Interviewer: The target is a tetratricopeptide repeat (TPR) protein from Sphingomonas, or possibly one domain of it.

Target sequence: MIPMPASTRIGAHQVHIGIAEAGKMLAIKGRHKEALERYREALRLAQSAQAPDVFGRHYLQCVLESLEKLGDFVRVVDLATQAADAVGQRDTPFHRRDRASLLERAAVARLRLDERDAARDGFAEALALAGREGQPLSAMLLDWINRGLQITPVRIAEAQRKHGYWAVRAETVDPVRASRALTIPDSGSEEPLRGR

Starting minibinder: MKKKKKEELKEDKDVLFILLFELLENRADIETIKKELKEFISKREKFKKEAKDIEDFSKNELMNLLISLLDKVLEELEELEEEEEEEEE

Backbone model:
Amino acid sequence: MIPMPASTRIGAHQVHIGIAEAGKMLAIKGRHKEALERYREALRLAQSAQAPDVFGRHYLQCVLESLEKLGDFVRVVDLATQAADAVGQRDTPFHRRDRASLLERAAVARLRLDERDAARDGFAEALALAGREGQPLSAMLLDWINRGLQITPVRIAEAQRKHGYWAVRAETVDPVRASRALTIPDSGSEEPLRGR
Amino acid sequence: MKKKKKEELKEDKDVLFILLFELLENRADIETIKKELKEFISKREKFKKEAKDIEDFSKNELMNLLISLLDKVLEELEELEEEEEEEEE
């Protein structure tokens, strides 16, 4: 058919954004394995569209959250540390925020694995990058570790909620955009699910 | 000249990147992002029409605006890089 106009880059980004939003809706409903499938598709489409890096980094955060919710803390540590290492020493506000966030997610997962020394080091590094105001959860958990306090999964979850740790929340997802993405055919897939 | 314009566009890209990332990560207050975006646009004549009514924007509308602005900056950077390649040949 007729080639798309020069503004089709915005349209291509709407595709991967919508698919990721559908993944977020699934995650809110507790359907994390299905959410991961959507996020991985969004990542592939963002790469194919040569999307700005900010999108891929955000989708990775969504992947890490669903893996954490599934209890796969080992994979969270592996993926988050690999991603933090890939950022390396790049020194822009975006890269510093991205690396600090990834170190925090790995450290939280390490706490869930009872790896307190590694978690402490991770929180300290995240704070060095972003400061206490930029990473309040890291500051709180590091203080708990240093004071020798008992750190239970329930206390970790409460701290995460208090400091807005989760990017994927019911109030942050656009159900209209998610619903529209579910009605767009995937390659080789059955008819997409409609949003709720 | 071209070097200064390219450097300015790279700074514009960096500002738009972090604002979009903060919006996507839900770490910054949406009103703060609106204020910073209004300041960004107020210094740039070419974007003033696109910023009308930002205070009334939903999160989705704000995200679409950020994507649109970022795409324009990236297009201009690509055009400048193409011009540099032609001049070096």

Designer: All structures and binding outcomes here are computed predictions, and none has been measured.

Interviewer: What does F17Q do in the binder's first helix?

Designer: It is expected to help, and becomes the parent. Phenylalanine lies against the target's P52 and F94. Glutamine keeps the F94 contact and hydrogen bonds to the target's V54 backbone, which a phenyl ring cannot do. The binder's D14 also engages the target's T92, P93 and F94, so the gain may be shared along the helix.

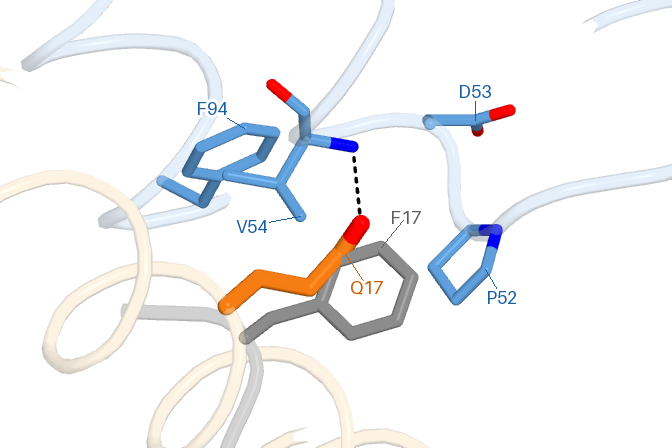
F17Q near target P52, D53, V54 and F94, with the old side chain gray, the new one orange and target residues blue. Each close-up shows one of several predicted models, with close polar atoms joined by dashes; the discussion ignores those that don't recur across predictions.

Interviewer: And K59M, in the fourth helix?

Designer: That mutant comes out behind in the prediction. Lysine only grazes the target's T172, and methionine only grazes its R177. The binder's D14 loses contacts, but the local change explains little.

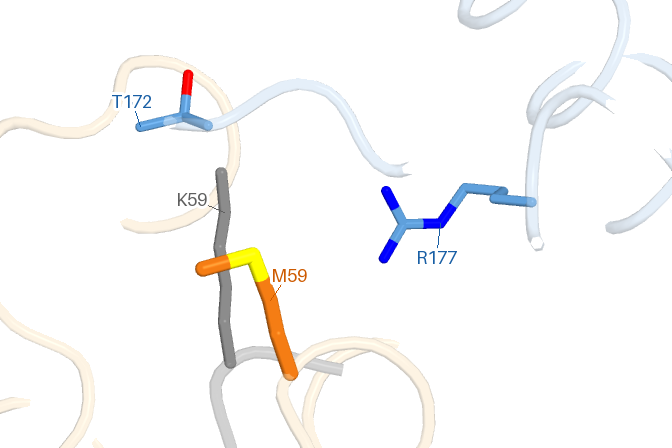
K59M with target T172 and R177.

Interviewer: What about D14M, in the first helix?

Designer: It is predicted to diminish binding sharply. Aspartate hydrogen bonds to the target's T92 and F94 backbone, while methionine merely rests against T92. The binder's Q17 loses its backbone bond too. This spot seems to suit a good hydrogen bond acceptor.

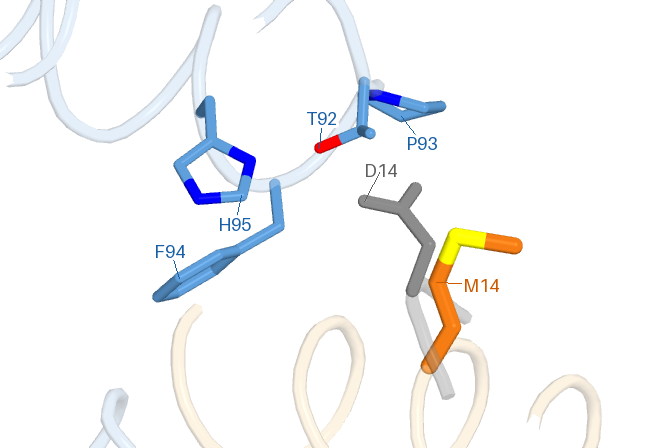
D14M with target T92, P93, F94 and H95.

Interviewer: How does L70I fare in the fourth helix?

Designer: Predicted binding is about the same, so the parent stays. Both isomers offer a nonpolar surface to the target's P52. The binder's D14 trades its usual contacts for a salt bridge with target R90, at no apparent net cost.

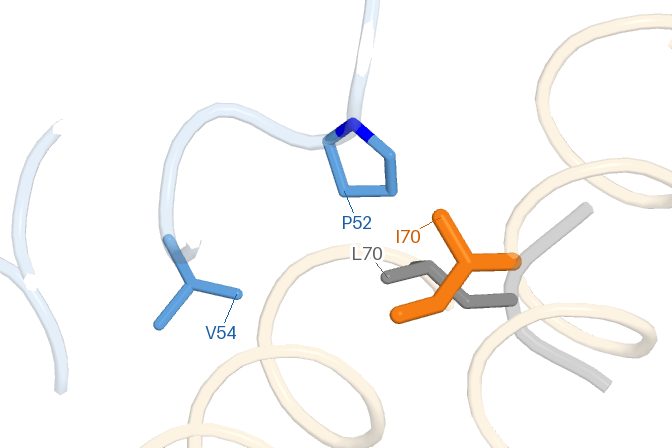
L70I with target P52 and V54.

Interviewer: What happens with E25Y, at the end of the first helix?

Designer: It is a much poorer predicted binder. Glutamate hydrogen bonds to the target's H58 and forms a salt bridge with its R105. Tyrosine still touches target H58, Q61 and A167 but makes neither polar link, suggesting that bulk cannot substitute for the carboxylate.

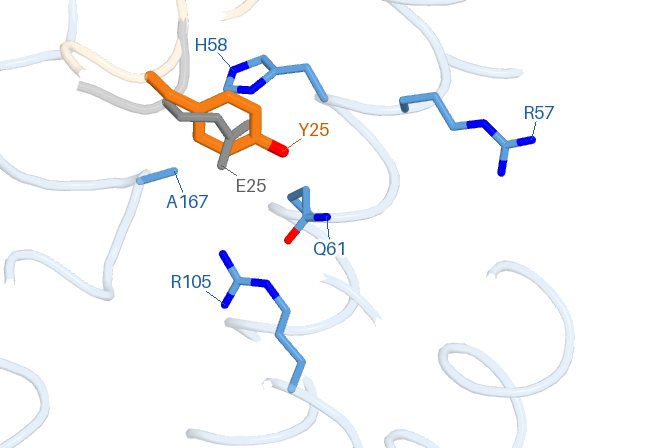
E25Y with target R57, H58, Q61, R105 and A167.

Interviewer: And E25T together with E50Y?

Designer: The pair is expected to hurt. Threonine loses the same links to target H58 and R105 and hardly reaches its neighbors. Binder position 50, in the third helix, has no stable target contact either way. The missing acid is the likelier cause, though the effects aren't separated.

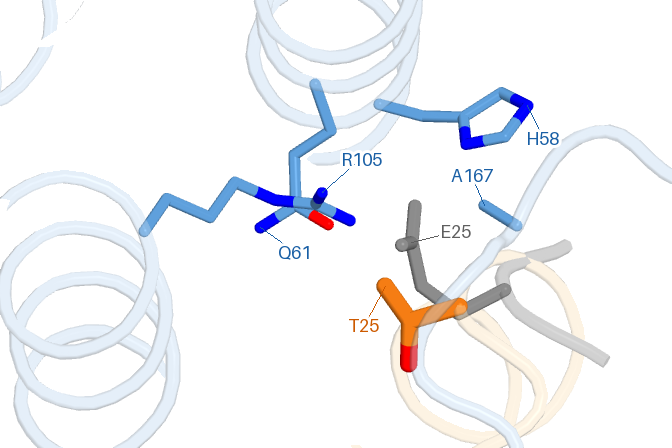
E25T with target H58, Q61, R105 and A167.

Interviewer: What of D14Y with L20F, both in the first helix?

Designer: This mutant falls far behind in the prediction, with no reliable bound arrangement to inspect. In the parent, D14 hydrogen bonds to the target's T92 and F94, and L20 sits against its V54 and F55. Either new ring might crowd that fit.

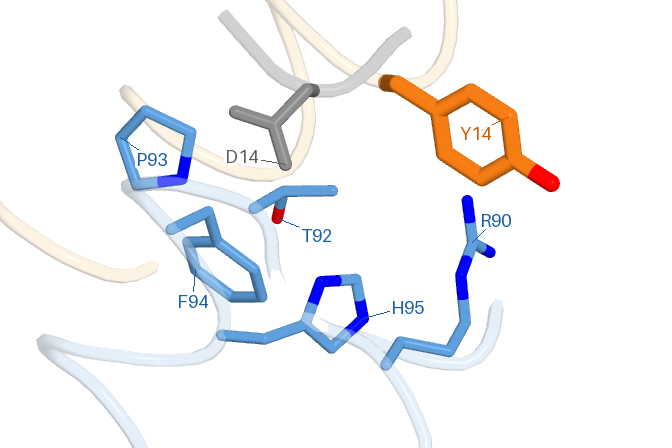
D14Y with target R90, T92, P93, F94 and H95.

Interviewer: Suppose L20F is paired with E22Y.

Designer: That is expected to hurt badly. Phenylalanine keeps leucine's contacts with the target's V54 and F55, but tyrosine only leans on target R97, where glutamate makes a salt bridge. The binder's D14 loses its hydrogen bonds as well. Lost charge pairing and added bulk are both plausible causes.

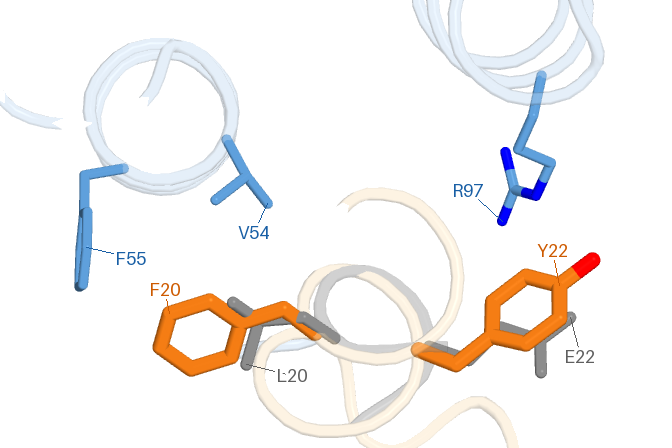
L20F and E22Y with target V54, F55 and R97.

Interviewer: How about D14E with the fourth-helix replacement D71T?

Designer: Together they are predicted to diminish binding. The longer acid keeps the bond to the target's F94 backbone but loses T92 and P93. Threonine settles against target H13, P52 and F55, more closely than aspartate. Side chain length may matter at binder position 14, but neither replacement is isolated.

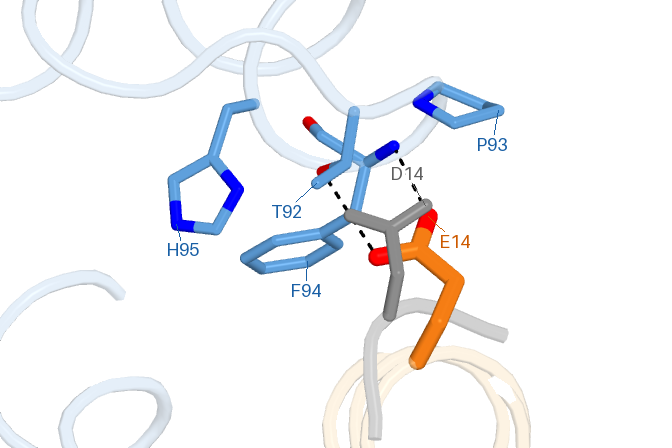
D14E with target T92, P93, F94 and H95.

Interviewer: What does L24P do in the first helix?

Designer: It makes a far poorer predicted binder, and no dependable complex emerges. Leucine nestles against the target's F55 and H58. Proline has less reach and lacks the backbone NH that a helix uses, so it probably disturbs both packing and shape.

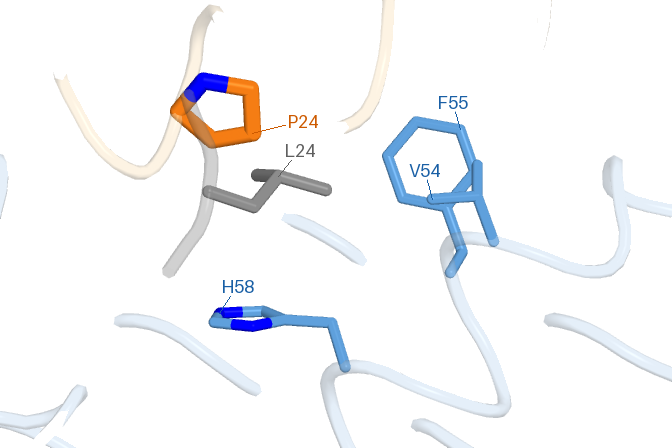
L24P with target V54, F55 and H58.

Interviewer: And E75D, in the fourth helix?

Designer: It is predicted to boost binding and is carried forward. Glutamate has no lasting target contact, whereas aspartate forms salt bridges with the target's R9 and R196. The binder's D71 and L74 also engage R196, although its Q17 loses the backbone bond. The charge is unchanged, so the shorter side chain presumably positions it better.

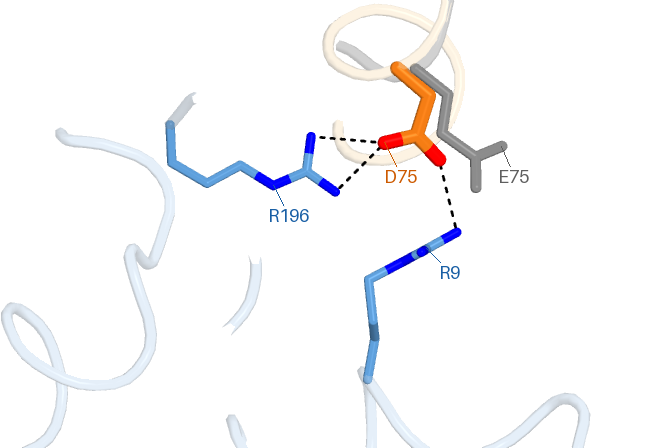
E75D with target R9 and R196.

Interviewer: How does L70V compare with that parent?

Designer: It comes out behind in the prediction. Valine still touches the target's P52, but the binder's D71 and L74 lose their salt bridge and packing, respectively, with target R196. A smaller side chain may seat this helix differently.

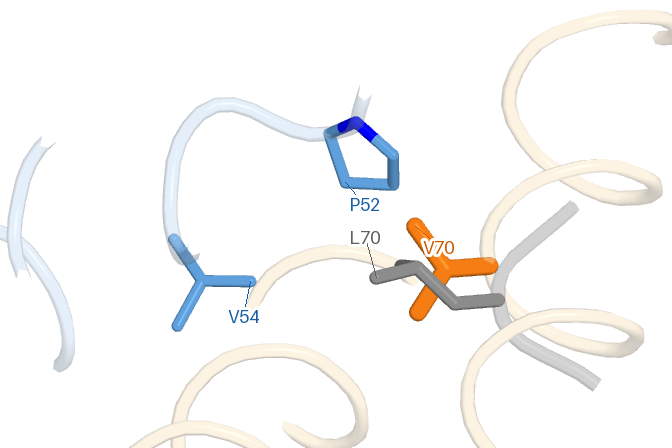
L70V with target P52 and V54.

Interviewer: What about the binder's E61Q, in the same helix?

Designer: The prediction is essentially unchanged, and the parent is kept. Neither side chain has a steady partner on the target, so this charge appears to matter little.

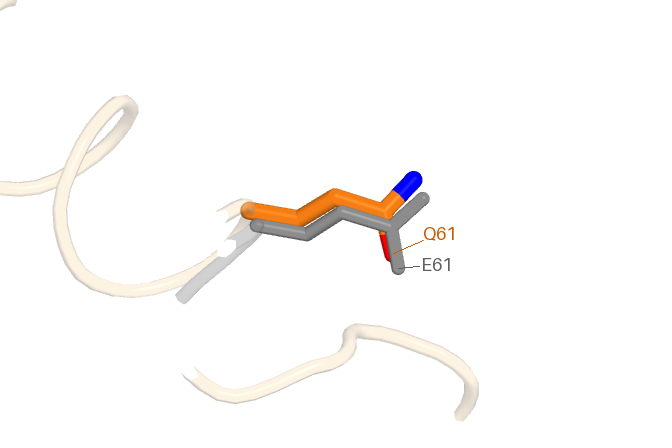
E61Q, with no target residue near enough to draw.

Interviewer: And L70E?

Designer: It is expected to hurt considerably. Glutamate still lies against the target's P52, but proline's nonpolar ring offers nothing to compensate a charge partly shielded from water. Contacts shift elsewhere too, with the binder's D14 losing its hydrogen bonds.

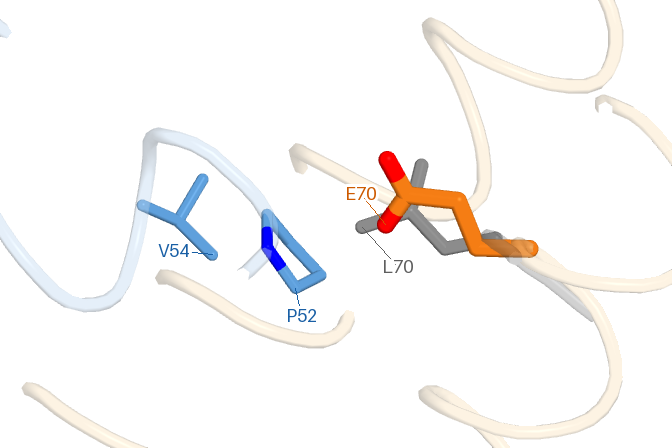
L70E with target P52 and V54.

Interviewer: What happens with N26Y and R27H, in the loop after the first helix?

Designer: The mutant is a poorer predicted binder. Asparagine hydrogen bonds to the target's T172 and A167 backbone, while tyrosine only rests on T172. Histidine gives up arginine's faint contacts, and the binder's E25 loses its salt bridge to target R105. Those missing polar links may explain it, without singling out either replacement.

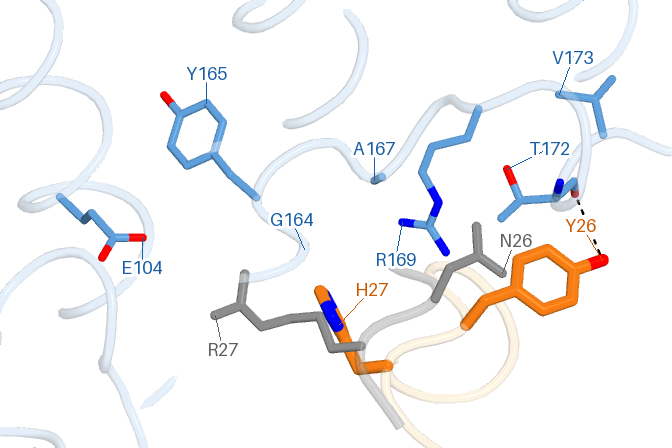
N26Y and R27H with target E104, A167, R169 and T172.

Interviewer: What about L24N with D71S?

Designer: The prediction puts it far behind and gives no trustworthy binding geometry. The pair removes the leucine that meets the target's F55 and H58, and an acid that now pairs with its R9 and R196. Either loss could matter.

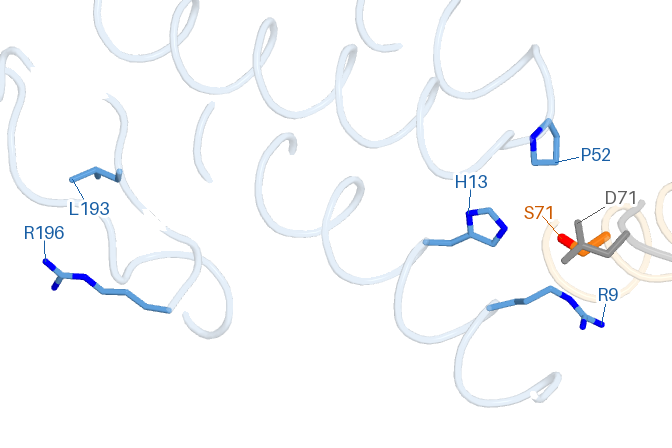
D71S with target R9, H13, P52 and R196.

Interviewer: And L24N alone?

Designer: It too is predicted to diminish binding greatly. Asparagine keeps the target's H58 but loses F55, and the binder's F21 slips off target R57 and H58. So this replacement suffices for a large loss, and, as with proline, the likely lesson is that the site needs leucine's nonpolar reach.

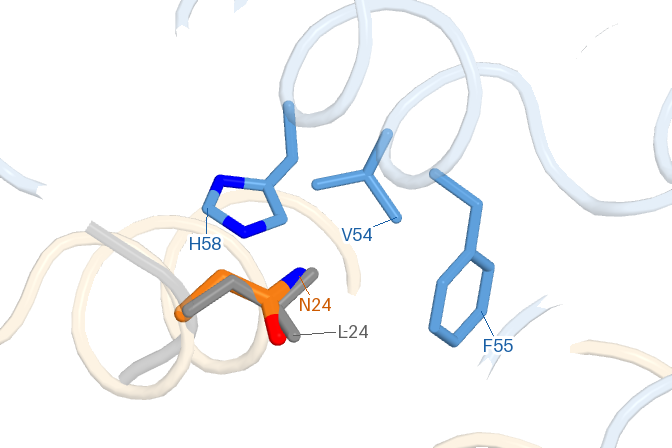
L24N with target V54, F55 and H58.

Interviewer: How does F21M with E25D fare in the first helix?

Designer: It comes out ahead in the prediction and becomes the parent. Phenylalanine spans the target's V54, R57, H58, Q61 and F94, while the more flexible methionine lies along R57, F94 and R97. Aspartate keeps the hydrogen bond to target H58 and forms its salt bridge with R57 instead of R105. The binder's Q17 also bonds to the target's D53 and V54 backbone. Methionine may make room for the new charge pair, but the credit cannot be divided.

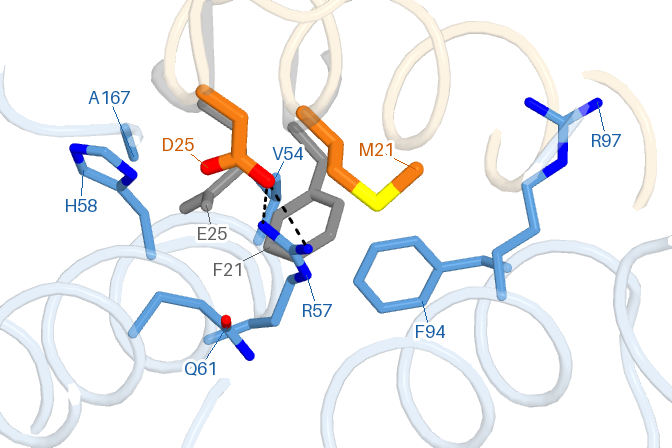
F21M and E25D with target R57, H58, F94 and R97.

Interviewer: Which design is best overall?

Designer: That one, carrying F17Q, F21M, E25D and E75D. It is a far better predicted binder than the start, with a confidently modelled interface.

Its sequence is: MKKKKKEELKEDKDVLQILLMELLDNRADIETIKKELKEFISKREKFKKEAKDIEDFSKNELMNLLISLLDKVLDELEELEEEEEEEEE

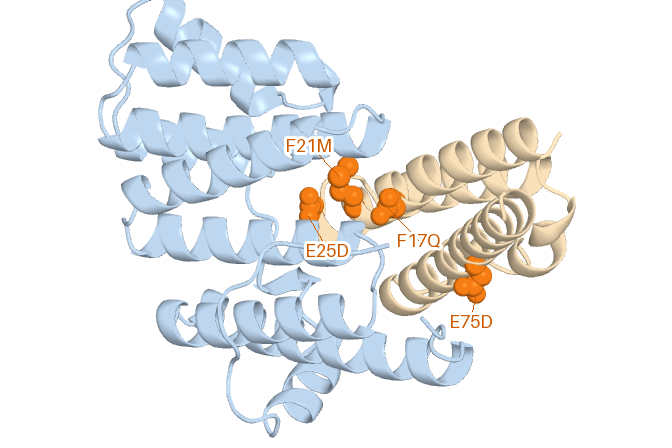
The final complex, with the target pale blue, the binder pale orange and side chains that differ from the start as orange spheres.

Interviewer: What does this target want from a binder?

Designer: The predictions favor a nonpolar center bordered by well-placed polar groups. The binder's L20 and L24 cover the target's V54, F55 and H58, and leucine or isoleucine at binder position 70 meets target P52. Methionine suits binder position 21, at least alongside D25.

Around that center, the predictions favor the binder's D14 beside target T92 and F94, its Q17 reaching the target backbone at D53 and V54, and its N26 bonding to target A167 and T172. Binder acids face the target's arginines: E22 pairs with R97, D25 with R57, D71 with R9, and D75 with R9 and R196. Support for E22, N26 and D71 is less direct, since they change only in paired replacements.

The predictions argue against proline or asparagine at binder position 24, a smaller or charged residue at 70, and trading the acids at 14 and 25 for bulky, uncharged side chains.